A methionine on one helix of the target, a YCII-related domain-containing protein from Micrococcaceae, offers a flexible, nonpolar side chain around which several residues of a nanobody gather. All structures and outcomes here come from computational prediction, and none from experiment.

Target sequence: MTAGDDPFGTTRQGRPVKKFMVLYTSPKPAEEALAEASPEAAEAGMKMWMDWAAKAGDGIVDLGTPLGGTKVLDGSSIADAEATLGGYSIIQADDLDAAVALMKGHPHFMSGEGATIQIHETLDIPGM

Starting nanobody: EVQLVESGGGLVKPGGSLRLSCAASGFDEGPPLMAWFRQAPGKEREFVSAILQNGKRLYADSVKGRFTISRDNAKNSLYLQMNSLRAEDTAVYYCAAFQRDPHGKRYIYWGQGTLVTVSS

Structure prediction before any mutation:
């Protein structure tokens, strides 16, 4: 492979891409789901996530982690909050439609009823 | 900094065997999750096998019983013993590592791949 033929990175050098915050939501908190999963279910989930990661390739900037303990601060108070955000990833793609395409068939949709994926385009900071 | 270099690919007849190696360097923490993936011509990259951080081994259904993944932590090397090879196993095989950087980000590092051709 020559320096310019890397299928996962350098062949895309110089091409503009956008970054997206991906949020995985579920009615069940991630900590509870992880604690309840059988070893077999955890392994199956891991395989499905690895398959997705292979397909997404260099579109993955940060695979992310499950999210747990949640606090809400509003400037005057601190409260515990429902942990409906169960995980995150950061991906890159040419546009929002391409980002959606990367997430089609994502294993999170199979983790239970009510599972959703939100894809948020990151924006440039003006003047920077 | 992180580098993964595969070797051991080649041409083999159906029913034959190959052993792939992946030399890993640049990891700061203990052994990461490491895996083999493959991409056949005209197809998407797919999962083949992984070793989890706790040493548990995972295999895609299509290779279970024929391929064996192993790791030598002293040499920072990952291996894939491929037996009973079939034409369908023809692909470029990639080593991958899933590593957390010091800031907590989880990266996937890919090797450059090694070609395995199973043909008469």
């Amino acid at each position: 492979m020559t320096a310019g033929d890397d299928p996962f990175g350098t062949t895309r050098q110089g091409r503009p891409v956008k970054k997206f915050m991906v949020l995985y939501t579920s009615p069940k908190p991630a900590e509870e789901a992880l604690a309840e999963a059988s070893p077999e279910a955890a392994e199956a989930g891991m395989k499905m996530w690895m398959d997705w990661a292979a397909k997404a390739g260099d579109g993955i900037v940060d695979l992310g982690t499950p999210l747990g303990g949640t606090k809400v601060l509003d400037g005057s108070s601190i409260a515990d909050a429902e942990a409906t955000l169960g995980g995150y990833s950061i991906i890159q793609a040419d546009d929002l439609d391409a980002a959606v395409a990367l997430m089609k068939g994502h294993p999170h949709f199979m983790s239970g009823e009510g599972a959703t994926i939100q894809i948020h385009e990151t924006l440039d900071i003006p003047g920077m | 900094e992180v580098q993964l270099v595969e070797s051991g690919g080649g041409l083999v007849k159906p029913g034959g065997s190959l052993r792939l190696s992946c030399a890993a360097s640049g990891f700061d923490e203990g052994p990461p999750l490491m895996a083999w993936f493959r991409q056949a011509p005209g197809k998407e990259r797919e999962f083949v096998s992984a070793i989890l951080q706790n040493g548990k081994r995972l295999y895609a259904d299509s290779v279970k019983g024929r391929f064996t993944i192993s790791r030598d932590n002293a040499k920072n090397s990952l291996y894939l013993q491929m037996n009973s090879l079939r034409a369908e196993d023809t692909a470029v095989y990639y080593c991958a590592a899933f590593q957390r950087d010091p800031h907590g980000k989880r990266y996937i590092y890919w090797g450059q791949g090694t070609l395995v051709t199973v043909s008469s």

Residues are numbered sequentially along each chain, without antibody conventions. The methionine is target M50, and it meets binder L33, F37, F47 and A50. Nearby, the binder's CDR2 faces target E43, M46 and K47, while CDR3 runs along the target loop from I60 to T65. Each variant is compared with the parent sequence, meaning the best design up to that point.

## Variant 1: L33Y

The computed result for L33Y is weaker binding to the target. Binder L33, in CDR1, rests against target M50. With tyrosine there, the nanobody cannot be placed with confidence, so its new contacts are unknown. The ring may be too bulky for the space beside the methionine. L33 stays.

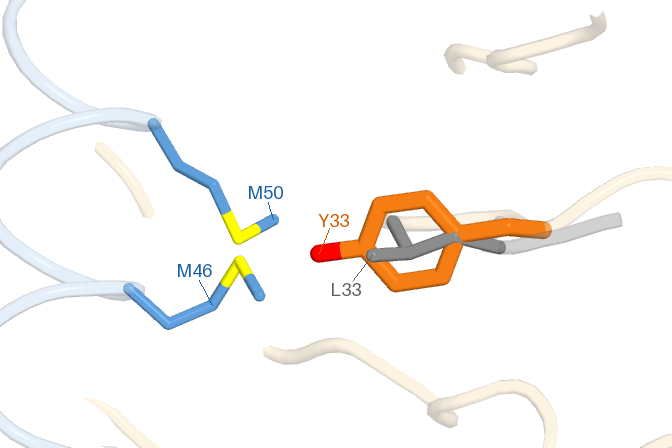
L33Y, with the old side chain in gray, the new one in orange, and target M46 and M50 in blue. Here and below, any dashes link polar atoms that lie close in one sampled model; the description keeps to bonds found in a majority of the models.

## Variant 2: L33V

The prediction classes L33V as roughly affinity-neutral. The shorter valine only grazes target M50, and binder L58 loses its contact with target K47. A smaller nonpolar residue seems tolerable here, but it brings no gain, and the parent sequence stands.

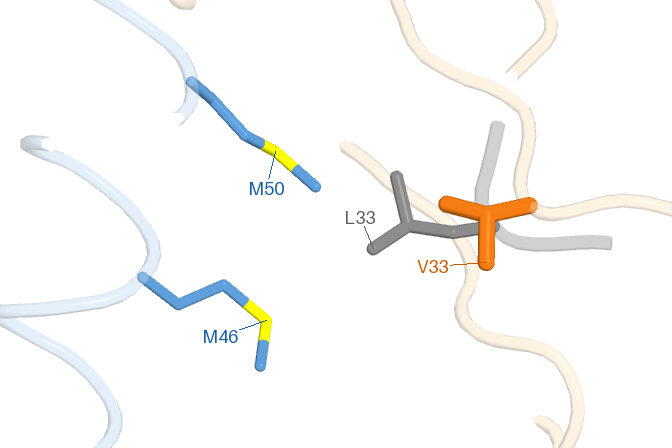
L33V beside target M46 and M50.

## Variant 3: R106Y

With R106Y, the binder is predicted to hold the target about as tightly as before. In CDR3, R106 hydrogen bonds through its backbone to target D62 and L63, and lies against T65. Tyrosine preserves all this and adds packing against L63, while binder F47 reaches target K47. The extra contacts yield no clear benefit, so the mutation is not kept.

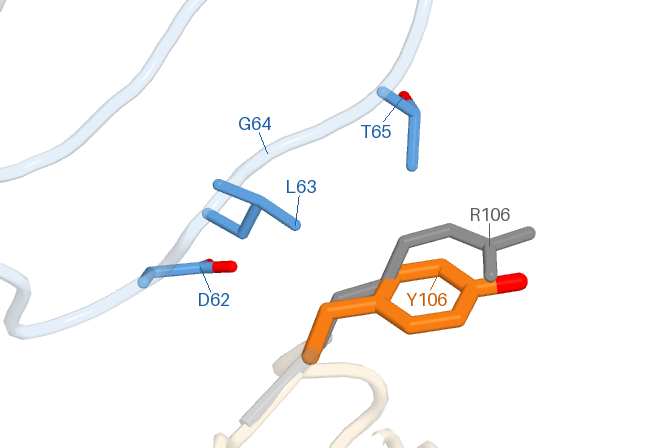
R106Y with target D62, L63, G64 and T65.

## Variant 4: F98W

For the F98W variant, the predicted strength of binding shrinks. Binder F98, in CDR3, sits against target L63, whereas tryptophan leaves the arrangement of the complex uncertain. Its larger double ring plausibly does not fit, and F98 is retained.

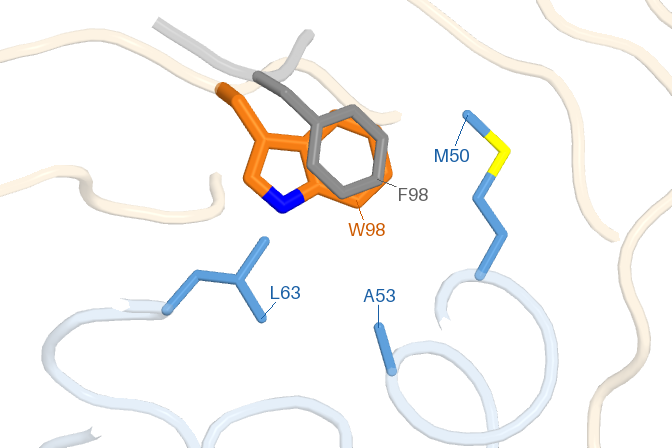
F98W among target M50, A53 and L63.

## Variant 5: L52I

Computed binding for L52I is essentially unaltered. At this CDR2 position, leucine and isoleucine both contact target M46, as befits nonpolar side chains of equal size. Binder L58 loses touch with target K47 at no evident cost. The parent sequence is unchanged.

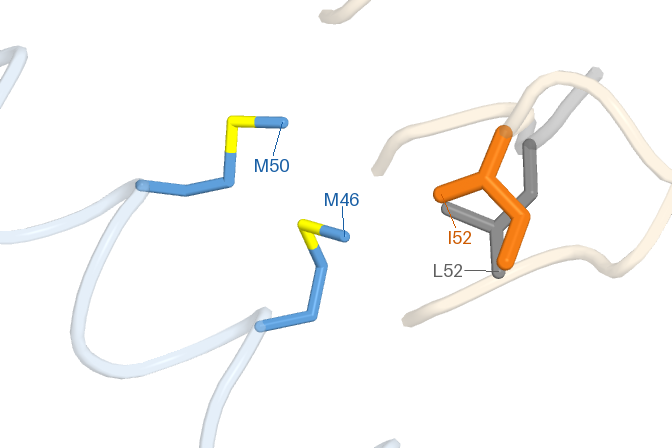
L52I near target M46 and M50.

## Variant 6: R106L

R106L is predicted to be affinity-enhancing. Leucine keeps the backbone hydrogen bonds to target D62 and L63, and leans on L63 where arginine leans on T65. Elsewhere, binder E44 gains a salt bridge to target K55, and binder F47 replaces L58 against target K47.

A compact aliphatic side chain may suit the nonpolar L63 especially well, though the distant shifts could also contribute. R106L enters the parent sequence.

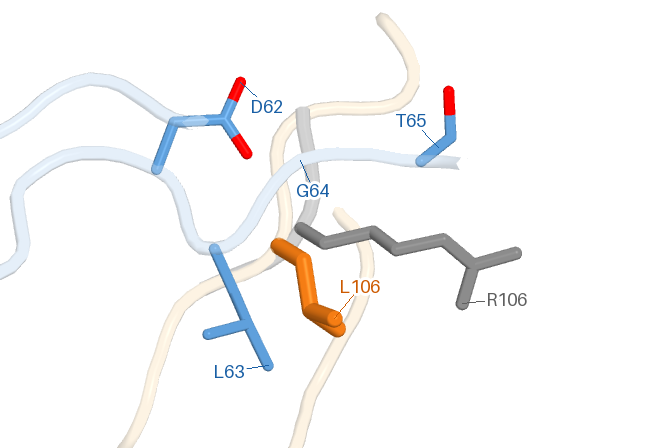
R106L alongside target D62, L63, G64 and T65.

## Variant 7: L52Y

With L52Y, the modelled binder appears to grip the target more tightly. In the current parent sequence, L52 only brushes target M46, and tyrosine does the same. Binder W110 shifts from target A54 to G57, while binder F47 and A50 lose their contacts with target K47 and M50, respectively. These changes do not clearly explain the gain. The parent sequence now carries L52Y+R106L.

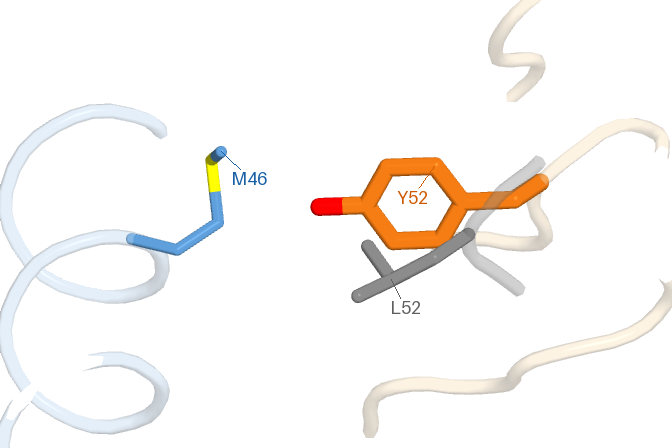
L52Y next to target M46.

## Variant 8: L106F

For the L106F variant, the expected strength of binding falls. Phenylalanine makes the same backbone hydrogen bonds as leucine and also touches target L63, so the contacts do not account for the loss. A flat, rigid ring may simply match this surface less well. L106 stays.

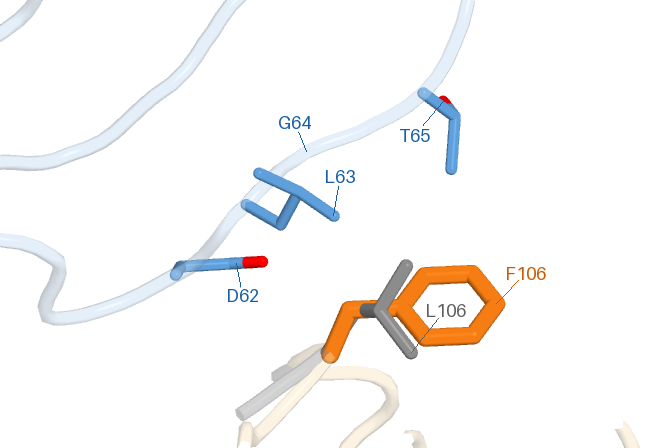
L106F with target D62, L63, G64 and T65.

## Variant 9: I108L

The computation gives much weaker binding for I108L. Binder I108, in CDR3, nestles against target I60, but leucine gives up that contact and merely skims A53. Binder W110 also leaves target G57, although binder A50 regains target M50. The two isomers differ only in where they branch, which suggests that shape matters here beyond hydrophobicity. I108 is kept.

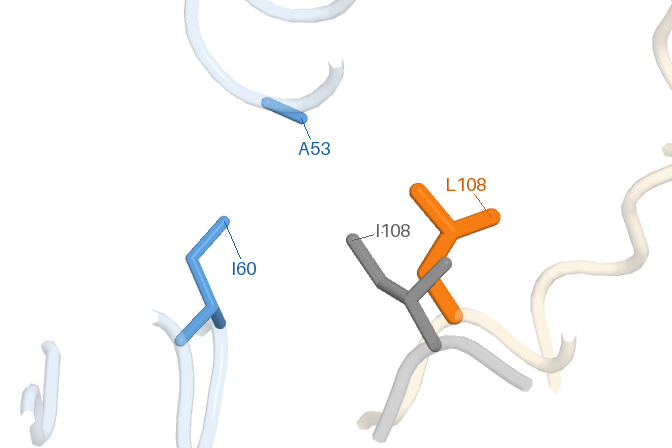
I108L near target A53 and I60.

## Variant 10: L33D

The prediction marks L33D as affinity-reducing. Leucine's contact with target M50 disappears, and aspartate finds no stable partner on the target. Binder F47 stops packing against target D51, while binder L58 recovers target K47. A carboxylate is costly to take out of water and probably makes a poor neighbour for methionine. The mutation is dropped.

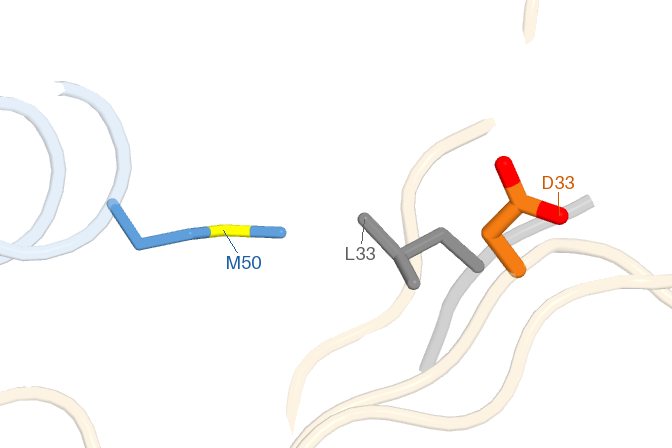
L33D beside target M50.

## Variant 11: F98V

With F98V, the binder is expected to hold the target far less tightly. In this parent sequence, F98 spans target M50 in the helix and L63 in the loop, whereas valine reaches only L63. Binder I108 picks up target L63, and binder W110 loses target G57. Valine seems too short to bridge the two surfaces, and F98 remains.

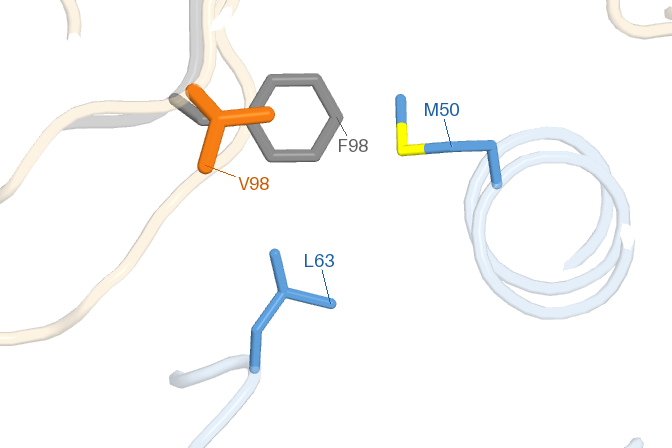
F98V with target M50 and L63.

## Variant 12: L106K

For the L106K variant, computed binding strength drops sharply. The backbone hydrogen bonds to target D62 and L63 survive, but the packing against L63 does not. Binder F47 also eases away from target D51, and binder W110 moves from target G57 back to A54. The likely cost is trading a nonpolar contact for a charge without a partner. L106 is retained.

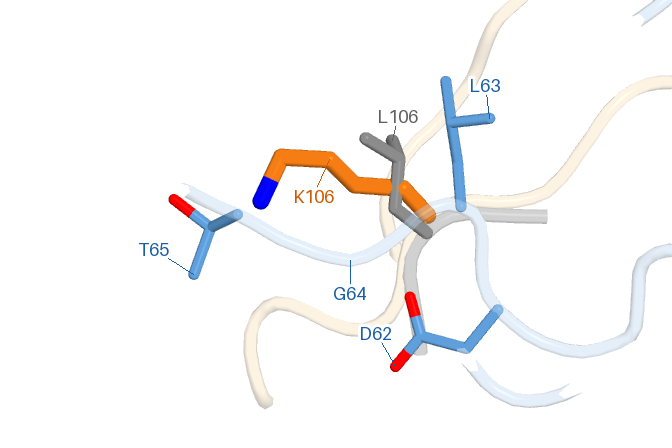
L106K alongside target D62, L63, G64 and T65.

## Variant 13: L106N

For L106N, the computed outcome is weaker binding. Asparagine retains the backbone hydrogen bonds and adds a bond to the backbone of target G64. Binder K105 also ceases to sit near the like-charged target K19. Both changes look helpful, yet the packing against target L63 is gone, and that loss apparently outweighs them. The parent sequence keeps leucine.

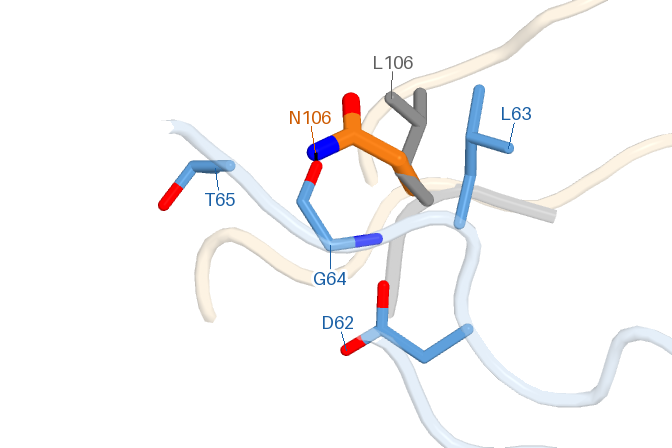
L106N with target D62, L63, G64 and T65.

## Variant 14: F98W

On the L52Y+R106L background, F98W is predicted to be strongly affinity-reducing. Phenylalanine touches both target M50 and L63, while tryptophan again yields no reliable model of the complex. If bulk is the problem, the intervening mutations have not made room for it. F98 stays.

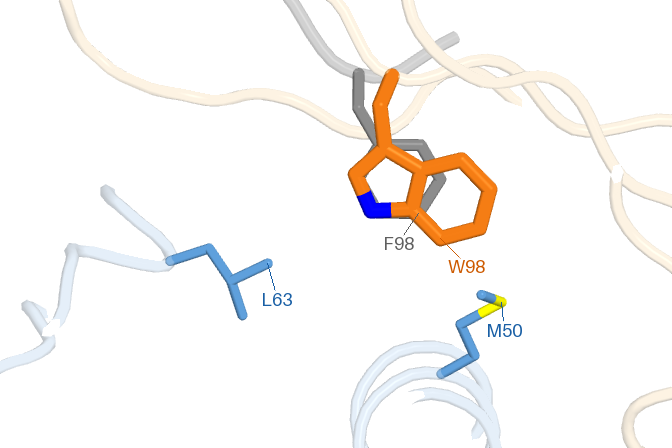
F98W beside target M50 and L63.

## Variant 15: I108V

With I108V, the modelled binder holds the target much less tightly. Valine keeps isoleucine's branching but is a carbon shorter, and it contacts target L63 instead of I60. Binder F47 shifts its packing from target D51 to K47, and binder W110 from target G57 to A54. As with I108L, the large loss accompanies the departure from I60 and G57, suggesting that isoleucine's reach helps seat this end of CDR3. I108 remains.

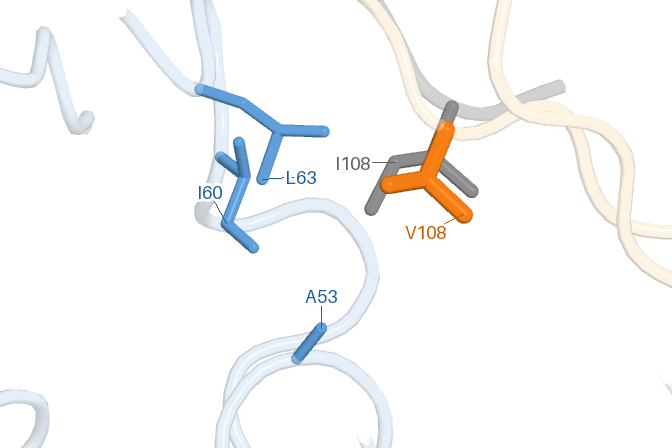
I108V among target A53, I60 and L63.

## Variant 16: Y107K

For the Y107K variant, the predicted strength of binding grows. Binder Y107, in CDR3, lies against target V61, while lysine makes only glancing contact with it, so the contacts leave the gain unexplained. A positive charge might suit a target loop bearing D58 and D62, but no new salt bridge appears. Y107K joins the parent sequence.

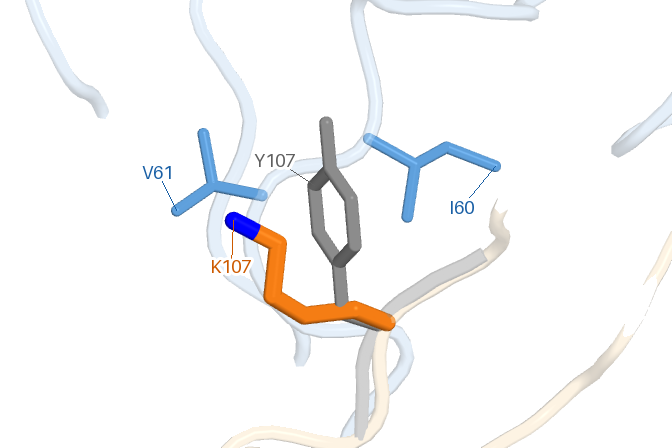
Y107K near target I60 and V61.

## Variant 17: F98M

Computed binding for F98M is far weaker. Methionine keeps the contact with target L63 but, like valine, loses M50. Binder K107 and I108 settle against target V61 and L63, respectively, and binder R45 loses its hydrogen bond to the backbone of target A54. A flexible nonpolar chain seems unable to replace the ring between helix and loop, and the mutation is discarded.

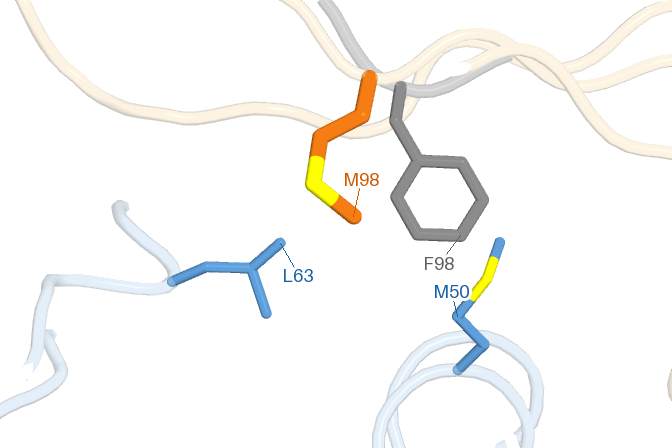
F98M with target M50 and L63.

## What the target wants

The best design overall is L52Y+R106L+Y107K. It is predicted to bind far better than the starting nanobody, and its interface is modelled with confidence.

Final nanobody: EVQLVESGGGLVKPGGSLRLSCAASGFDEGPPLMAWFRQAPGKEREFVSAIYQNGKRLYADSVKGRFTISRDNAKNSLYLQMNSLRAEDTAVYYCAAFQRDPHGKLKIYWGQGTLVTVSS

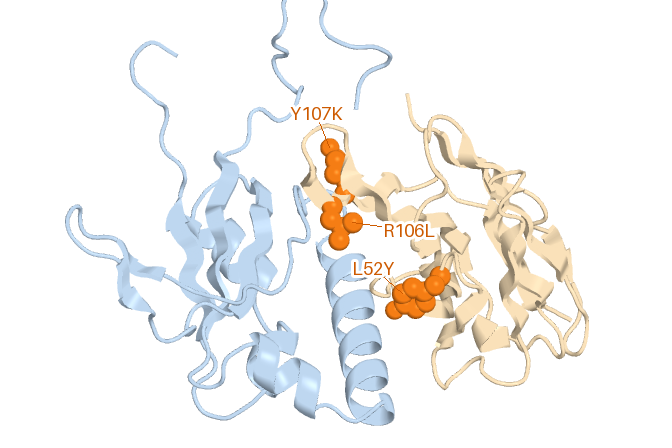
The whole final complex, with the target in pale blue, the binder in pale orange and the side chains of L52Y+R106L+Y107K as orange spheres.

The predictions favor a closely fitted nonpolar surface over target M50, I60 and L63. Binder position 98 does best with phenylalanine, which spans M50 and L63, and position 108 with isoleucine, which reaches I60. Position 106 prefers leucine against L63, on top of backbone hydrogen bonds that every side chain tried preserves. Position 33 suits a modest aliphatic residue, leucine or valine, beside M50. Tyrosine at 52 and lysine at 107 are also favored, for reasons the contacts leave open.

Around this core, binder F37 and F47 cover target M50, binder R45 and Y59 hydrogen bond to target A54 and K47, and binder D61 forms a salt bridge with K47, though no variant tests these positions.

The predictions argue against tyrosine or aspartate at 33, against trading L106 for a charged, polar or aromatic residue, and above all against changing the size or shape of F98 and I108, where even conservative mutations are costly.